The target is the DNA-binding transcriptional regulator DicC.

Target sequence: MKKKDVVKFFGGVVNTAIALGIKHPAVCRWGEIIPEKQAMRIERITHGELRYDPAMYQSSLIKINTQI

Starting antibody Fv, numbered sequentially along each chain: VH: QVQLVQSGAEVKKPGASVKVSCKASGYTFTISFNHWVRQAPGQGLEWMGTIFFESGNTNYAQKFQGRVSMTRDTSTSTVYMELSSLRYEDTAVYYCARGDPPLGFVISGRPKKRKVYWGQGTLVTVSS VL: QSVLTQPASVSGSPGQSITISCTGTSSVGVDLNFVSWYQQHPGKAPKLMIYEVSKRSSGVSSRFSGSKSGNTASLTISGLQAEDEADYYCFSDSRKDGPVFGGGTKLTVL

The predicted pose of the binder on its target:
Amino acid sequence: MKKKDVVKFFGGVVNTAIALGIKHPAVCRWGEIIPEKQAMRIERITHGELRYDPAMYQSSLIKINTQI
Amino acid sequence: QVQLVQSGAEVKKPGASVKVSCKASGYTFTISFNHWVRQAPGQGLEWMGTIFFESGNTNYAQKFQGRVSMTRDTSTSTVYMELSSLRYEDTAVYYCARGDPPLGFVISGRPKKRKVYWGQGTLVTVSS
Amino acid sequence: QSVLTQPASVSGSPGQSITISCTGTSSVGVDLNFVSWYQQHPGKAPKLMIYEVSKRSSGVSSRFSGSKSGNTASLTISGLQAEDEADYYCFSDSRKDGPVFGGGTKLTVL
Repeated sequence: MKKKDVVKFFGGVVNTAIALGIKHPAVCRWGEIIPEKQAMRIERITHGELRYDPAMYQSSLIKINTQI
Repeated sequence: QVQLVQSGAEVKKPGASVKVSCKASGYTFTISFNHWVRQAPGQGLEWMGTIFFESGNTNYAQKFQGRVSMTRDTSTSTVYMELSSLRYEDTAVYYCARGDPPLGFVISGRPKKRKVYWGQGTLVTVSS
Repeated sequence: QSVLTQPASVSGSPGQSITISCTGTSSVGVDLNFVSWYQQHPGKAPKLMIYEVSKRSSGVSSRFSGSKSGNTASLTISGLQAEDEADYYCFSDSRKDGPVFGGGTKLTVL
């Protein structure tokens, strides 16, 4: 889930923080892809208007498999 | 159509509190943001805080931290702003505004334009 | 000093184009990508004209347009009409102070 899409949907970084019940600086510190836990919460809060895509987070599973 | 109707004008003494209501009529989205904005006579717009209607989570402007409380009643589609320890400089028109996200309905699949609805304003006069 | 700086007043003649500026200070981290513009006639609530820099709200004339460059957002009104005489406010997020309005600009149509 891209930070840009989330911030557009809620109408700003402050609104995004309010919707999630987290601090404004926490949203500011997000990279291009938001934390996976927050992506799952946002899908629930928005009733699926923003969708969690597990494939955007699968790179860590691929790394684990190749290291073994 | 969404309409926001605010409670009537109030006259308060310094040190008192005021509680202004803002009731939404028509269709209500629970993922809406309700803002409170005030305007002193002859002055510009000043953001006071925001409440997320679904959760009741709030964020207040630093200037009002400790004096402002925003709440909502989901059963009546109403939000409230209470300002305590009133001063002469708190004399203003107090507006509620509601920002909805650009929701796409499942059938249409197209996001709607962002809309902001405003209440009519509530004059609060602080005088001795 | 206001986080978002607007000229106190601007004026133009009917049929002309005018531009109202809204400049953020770099020290407070203003995000002009989400700047909005509000019109307010005397005794009335504000009306959303432009959101996300350049998107027109429902029912807003195409005579109103928005843009940004660097730390400055601009509202342009073409084909000025007497009904455009109002106060205009920019509004955006500030990283330090949260959401903030500009000081407002009084537009006079001469």

All structures and binding effects described here are inferred by computation, and none has been measured.

Round 1 makes VH T58I and VL R95T, and the computed result is essentially unaltered binding. VH T58, in CDR-H2, only grazes target I18, and isoleucine there finds no lasting contact. In CDR-L3, VL R95 lies against target H24 and hydrogen-bonds to it through its own backbone. Threonine keeps the packing without the bond, which suggests that neither the bond nor the long, charged side chain is essential. The starting design is retained.

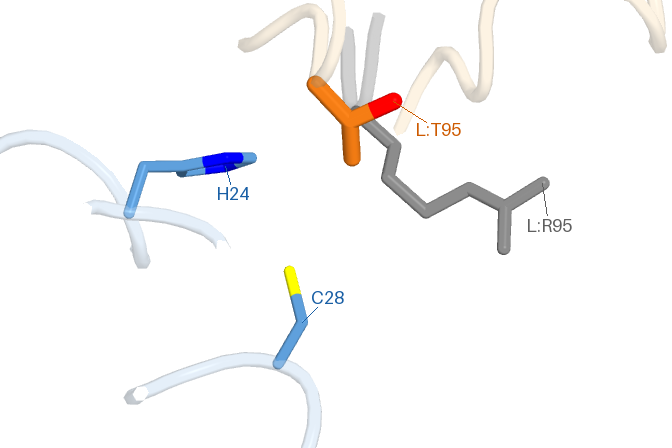
VL R95T near target H24 and C28, with the old side chain in gray, the new one in orange and target residues in blue. Dashes in these pictures mark polar contacts in a single prediction; the description keeps to bonds found in a majority of the models.

In round 2, VH P102W with VL R95Q appears inconsequential for predicted binding. Tryptophan at VH 102, in CDR-H3, rests on target F9 as proline does, so the larger ring reaches no new partner. VL Q95 keeps the backbone bond to target H24 and gives up the packing, the reverse of threonine. Either contact seems expendable, and neither change is kept.

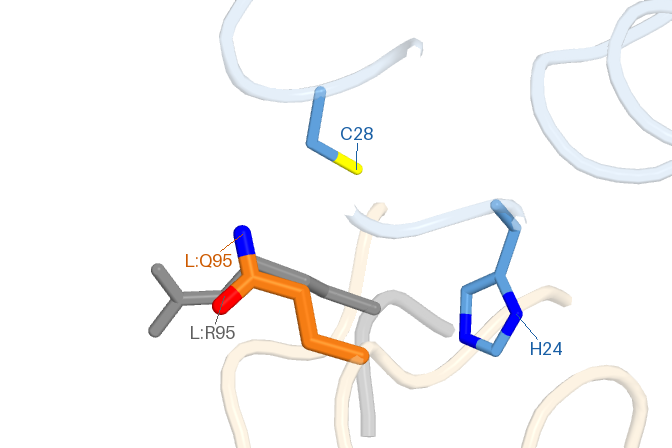
VL R95Q near target H24 and C28.

Round 3 introduces VH I31H/G104T, and the modelled interface is likely far worse than that of the best design so far. VH I31, in CDR-H1, sits against the hydrophobic target residues F9 and I45, while the backbone of VH G104 bonds to target E49. A polar histidine may suit that patch poorly, and a branched threonine may restrict CDR-H3. The variant cannot be placed reliably on the target, so both explanations remain conjecture.

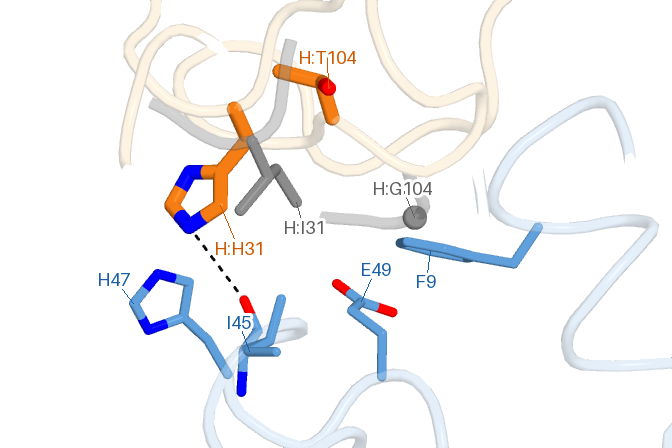
VH I31H/G104T with target F9, I45, H47 and E49.

Round 4 combines VH F52M/P102M with VL E52R, and weaker binding is computed. VH F52, in CDR-H2, covers target A19 and I45, and a flexible methionine may not replace its flat ring. VH P102 lies on target F9. VL E52, in CDR-L2, is at the margin of target K8, where arginine would add positive charge beside a lysine that already has VL K55 nearby. No dependable arrangement of the complex emerges, and the changes cannot be separated.

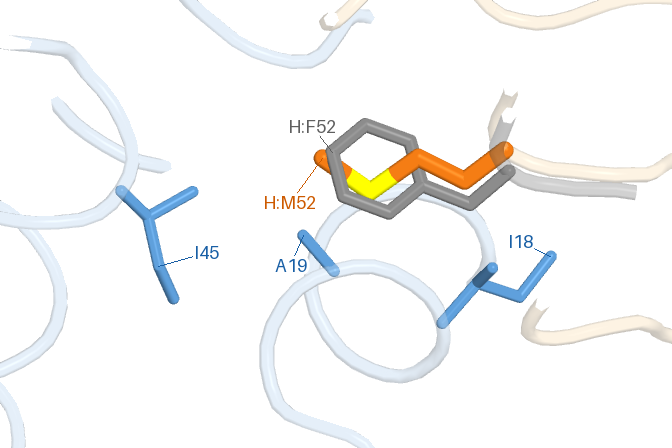
VH F52M with target I18, A19 and I45.

In round 5, VH P102Q with VL D93I/S94T appears detrimental to predicted binding. In the starting design, VL D93 of CDR-L3 bonds to the backbone of target V13 and packs against V14, while VL S94 only brushes target H24. Isoleucine has no side-chain group to form that bond, and glutamine at VH 102 puts a polar amide by target F9. Either could contribute, but the modelled complex is too uncertain to show the new contacts.

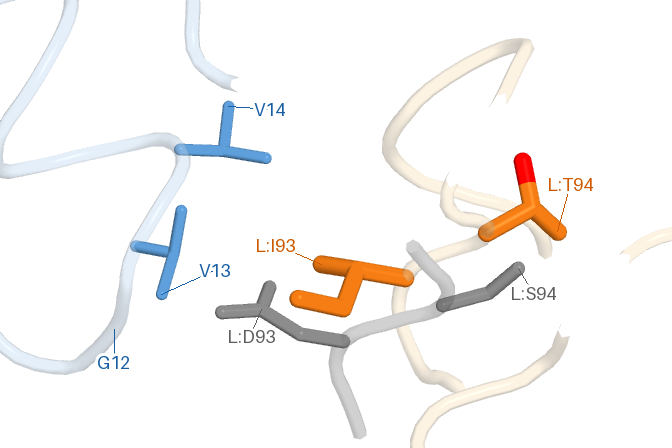
VL D93I/S94T with target G12, V13 and V14.

Round 6 tests VH T50I/P101V with VL D93E, giving a predicted interface about equal to that of the best design so far. VH I50 stays on target I18 and VH V101 on target F9, so both sites appear to accept a branched hydrophobic residue. The longer VL E93 keeps the carboxylate and both bonds to and packs against target V13 and V14. Nearby, VH L103 trades target E49 for H47. The added contacts bring no net gain, and the starting design stands.

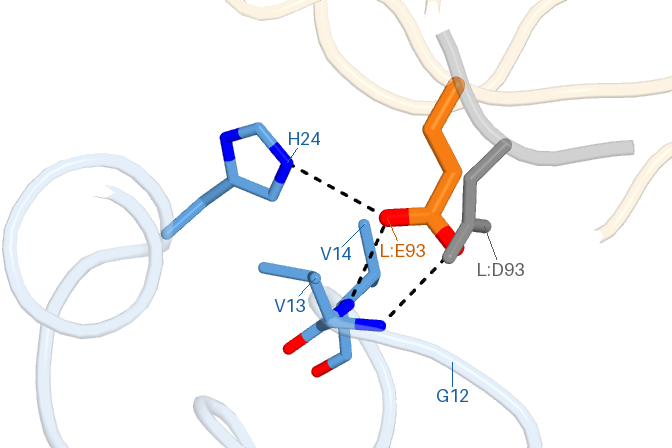
VL D93E with target G12, V13, V14 and H24.

For round 7, VH G104R with VL F34Y, computed binding is about the same. Arginine at VH 104 loses the backbone bond to target E49 and scarcely meets that residue, despite their opposite charges. In CDR-L1, VL F34 lies over target V7 and K8, whereas tyrosine covers V7 and G12. The bond to target E49 thus looks dispensable, and its loss alone is unlikely to explain round 3. Neither change is carried forward.

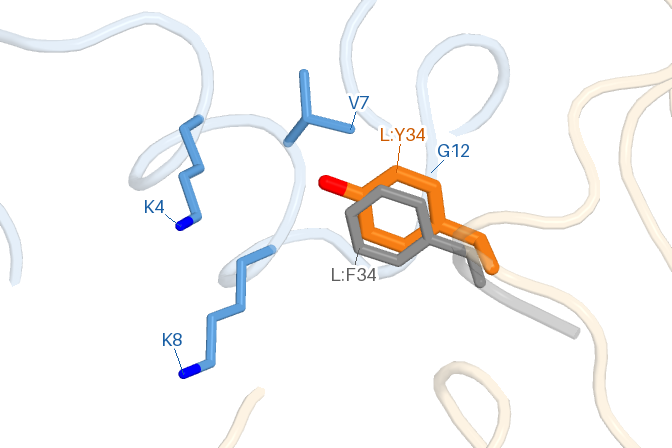
VL F34Y with target K4, V7, K8 and G12.

In round 8, VH R114L with VL D93N appears to impair predicted binding. VH R114, in CDR-H3, hydrogen-bonds to the backbone of target K8 and F9 near the end of a helix, where exposed carbonyls generally welcome a positive donor. Leucine cannot serve that role. Asparagine at VL 93 preserves the shape of aspartate beside target V13 and V14 but removes its charge. Without a reliable model of the complex, the cost cannot be assigned to either.

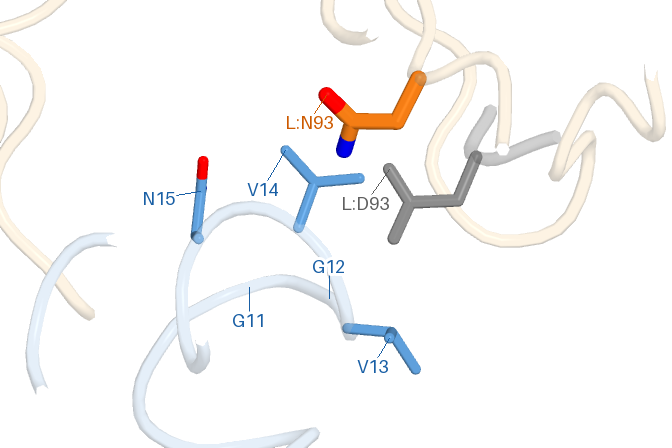
VL D93N with target G11, G12, V13, V14 and N15.

Round 9 brings VH F52Y/N57D and VL F34V, and the predicted interface is much poorer than that of the best design so far. VH N57 packs against target I18 and bonds to its backbone, probably as a donor, which aspartate cannot be. Tyrosine at VH 52 adds a hydroxyl by the nonpolar target A19 and I45, and valine at VL 34 removes the ring over target V7 and K8. Each is a plausible liability, but the binding mode is unresolved.

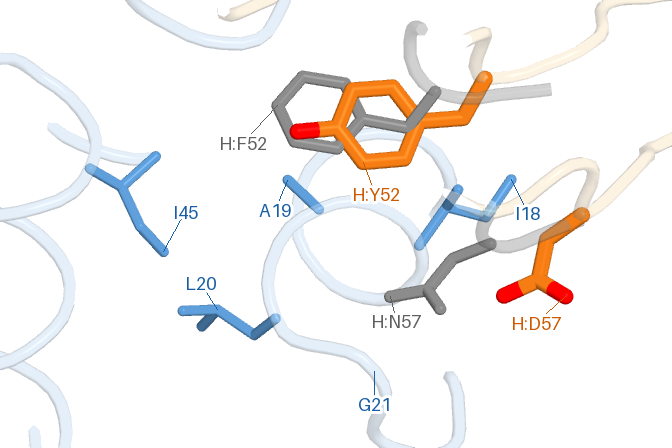
VH F52Y/N57D with target I18, A19, L20, G21 and I45.

Round 10 makes VH P101A/R114L, for which weaker binding is computed. Alanine offers target F9 less surface than proline or the valine of round 6, and leucine again removes the donor to the backbone of target K8 and F9. The complex cannot be modelled with confidence. VH R114L is shared with round 8, which points to a role for the arginine, although it is never changed alone.

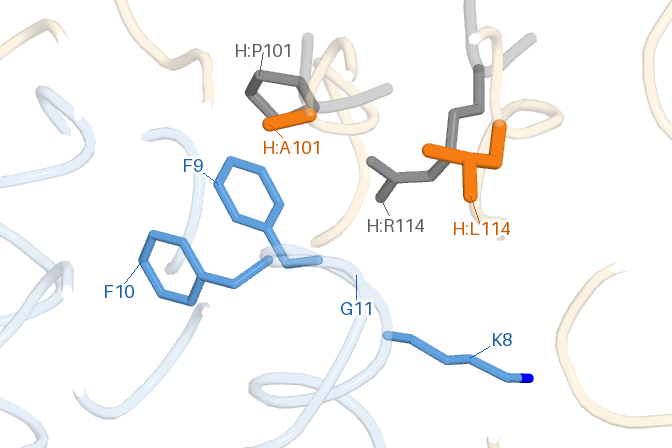
VH P101A/R114L with target K8, F9, F10 and G11.

In round 11, VH P102L with VL P99H appears strongly beneficial to predicted binding. VH P102 only rests on target F9, whereas leucine packs along target K8 and forms a backbone-to-backbone hydrogen bond with F9. Replacing proline frees an amide NH, but that seems insufficient, since the tryptophan, methionine and glutamine variants show no gain. In CDR-L3, VL H99 keeps proline's contact with target V14 and adds a hydrogen bond to N15.

Around them, VL F34 spreads onto target G11 and G12 and VL E52 settles against target K8, while VL D93 loses its bond to target V13. The credit cannot be divided between the changes. Both are carried forward in what is now the best design so far.

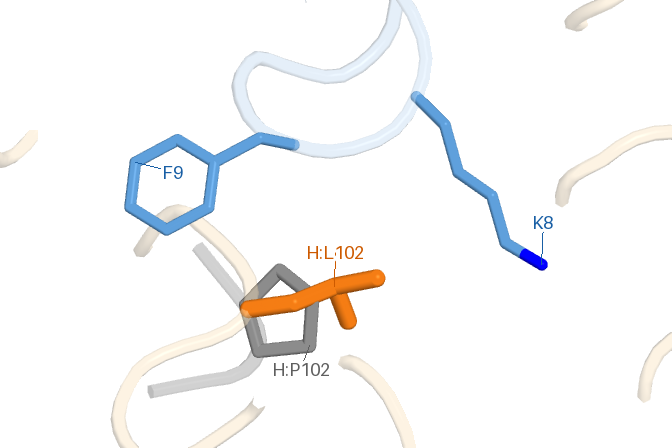
VH P102L with target K8 and F9.

Round 12 applies VH I31W/F33Y/R114K, and the modelled interface is likely worse than that of the best design so far. VH I31, now against target I45 and T46, keeps only I45 as tryptophan. VH F33, in CDR-H1, spans target F10, N15, I18 and A19; tyrosine gains a bond to the N15 backbone but leaves F10 and A19. VH K114 makes no persistent contact, so positive charge alone does not seem to replace arginine's longer, branched donor group. Lost packing and lost backbone bonds may outweigh the new bond, and the changes are dropped.

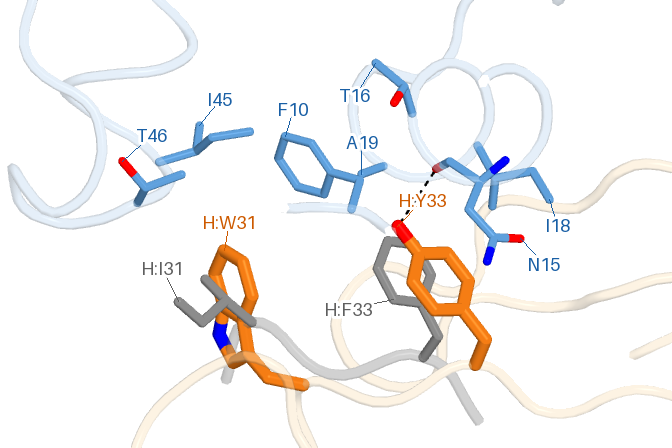
VH I31W/F33Y with target F10, N15, T16, I18, A19, I45 and T46.

For round 13, VH I31W/F52Y, weaker binding is computed. This time VH W31 lies across target F9, T46, H47 and E49, and VH Y52 shifts from target A19 and I45 to I18 and A19. Both residues thereby leave target I45, and VH R114 loses its bond to target F9. VL D93 gains bonds to the backbone of target V13 and V14, evidently without compensating. The bulkier residues may fit less well, though the contacts do not single out a cause.

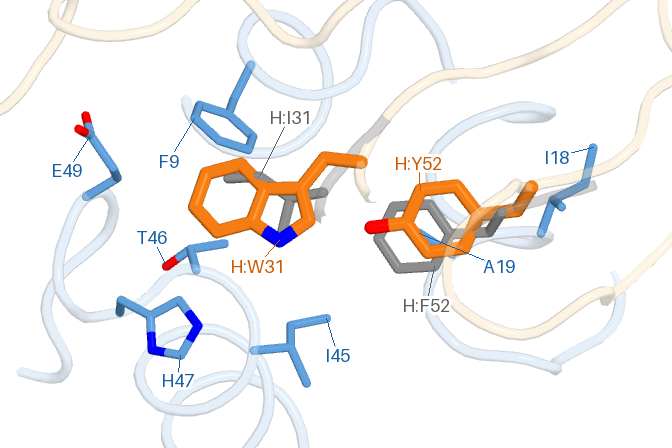
VH I31W/F52Y with target F9, I18, A19, I45, T46, H47 and E49.

In round 14, VH L102E with VL E52Y/D93P appears unfavorable for predicted binding. Glutamate at VH 102 is only in marginal contact with target K8 and F9, losing leucine's packing and the backbone bond despite a charge that might suit lysine. VL Y52 keeps the packing on target K8, bonds to its backbone and reaches G11, and VL P93 stays on target V14. However, VH R114 loses its bonds to target K8 and F9, and VH F33 leaves target A19. The weakened CDR-H3 hold is a likely cause, and the round 11 design is retained.

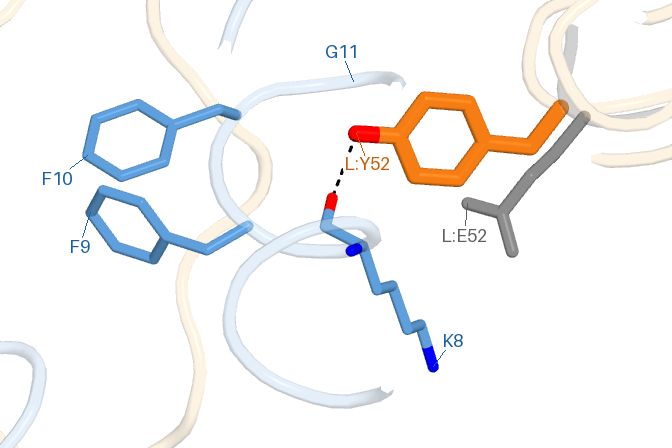
VL E52Y with target K8, F9, F10 and G11.

Round 15 introduces VH S55T/G99Q with VL N33D, and the predicted interface is better than that of the best design so far. VH G99, in CDR-H3, has no stable target contact, but glutamine reaches target N15 and hydrogen-bonds to it, a natural pairing of amides. VH S55 grazes target A19, and threonine also grazes I45. VL 33 stays clear of the target as either residue.

In CDR-H2, VH E54 now meets target H47 and VH N57 adds a bond to the backbone of target A19. Contacts are lost between VH F52 and target I45, VH G104 and target E49, and VH R114 and target F9. The bond to target N15 is the most direct explanation for the gain, although it is not isolated. All three changes are kept.

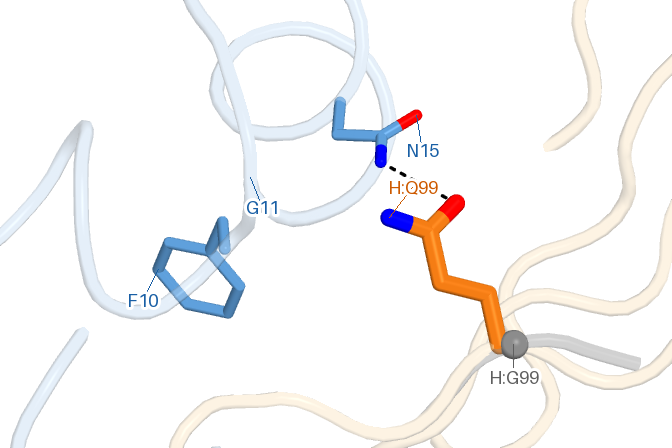
VH G99Q with target F10, G11 and N15.

For round 16, VL G29V/F34Y, computed binding is effectively unchanged. VL 29, in CDR-L1, makes no lasting contact as glycine or valine. VL Y34 covers target V7, K8, G11 and G12 just as phenylalanine does, suggesting, with round 7, that the ring does the work and the hydroxyl adds little. Neither change is adopted.

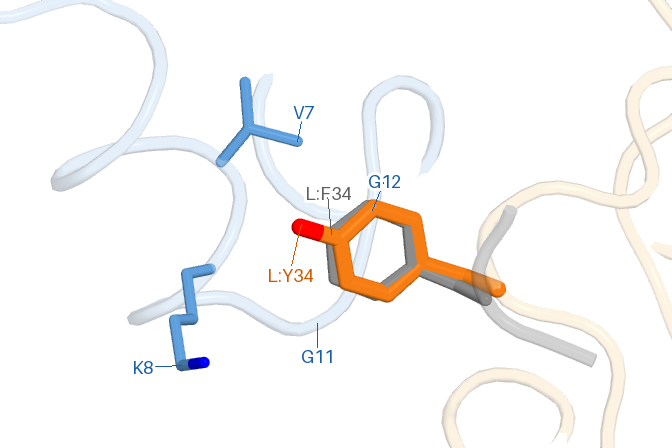
VL F34Y with target V7, K8, G11 and G12.

The best design overall comes from round 15 and carries VH S55T/G99Q/P102L and VL N33D/P99H. It is predicted to bind far better than the starting design, with a confidently modelled interface.

Final sequence: VH: QVQLVQSGAEVKKPGASVKVSCKASGYTFTISFNHWVRQAPGQGLEWMGTIFFETGNTNYAQKFQGRVSMTRDTSTSTVYMELSSLRYEDTAVYYCARQDPLLGFVISGRPKKRKVYWGQGTLVTVSS VL: QSVLTQPASVSGSPGQSITISCTGTSSVGVDLDFVSWYQQHPGKAPKLMIYEVSKRSSGVSSRFSGSKSGNTASLTISGLQAEDEADYYCFSDSRKDGHVFGGGTKLTVL

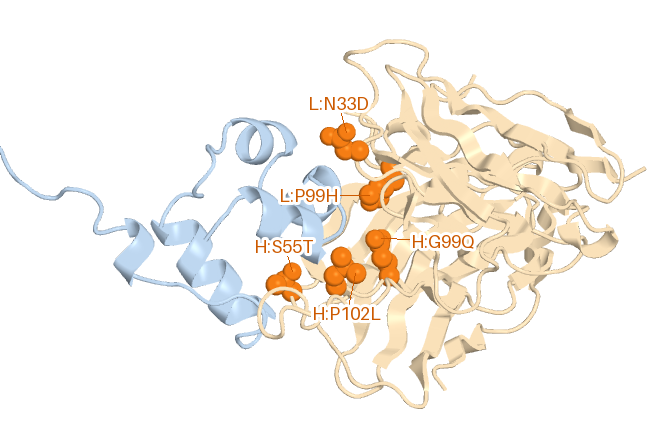
The whole final complex, with the target in pale blue, the binder in pale orange and the side chains that differ from the start as orange spheres.

The predictions favor a binder that covers target K8, F9, F10, I18 and A19 with nonpolar side chains. VH I31, P101 and L103 gather on target F9, leucine at VH 102 follows target K8, and phenylalanines at VH 33 and 52 cover target F10 and A19. An aromatic ring at VL 34 suits the surface from target V7 to G12. The favored polar contacts are arginine at VH 114 to the target K8 backbone, asparagine at VH 57 to the backbone of target I18 and A19, and the backbone bond from VH L102 to target F9. Target N15 is engaged in both improvements, by histidine at VL 99 and then glutamine at VH 99.

The predictions disfavor designs with histidine or tryptophan at VH 31, tyrosine at VH 33, methionine or tyrosine at VH 52, glutamate at VH 102, or leucine or lysine at VH 114. At VL 93, only glutamate replaces aspartate without a predicted loss. Each of these judgments rests on changes made in combination. Variation at VH 58, VL 29 and VL 95, at the edge of the interface or beyond it, is predicted to matter little.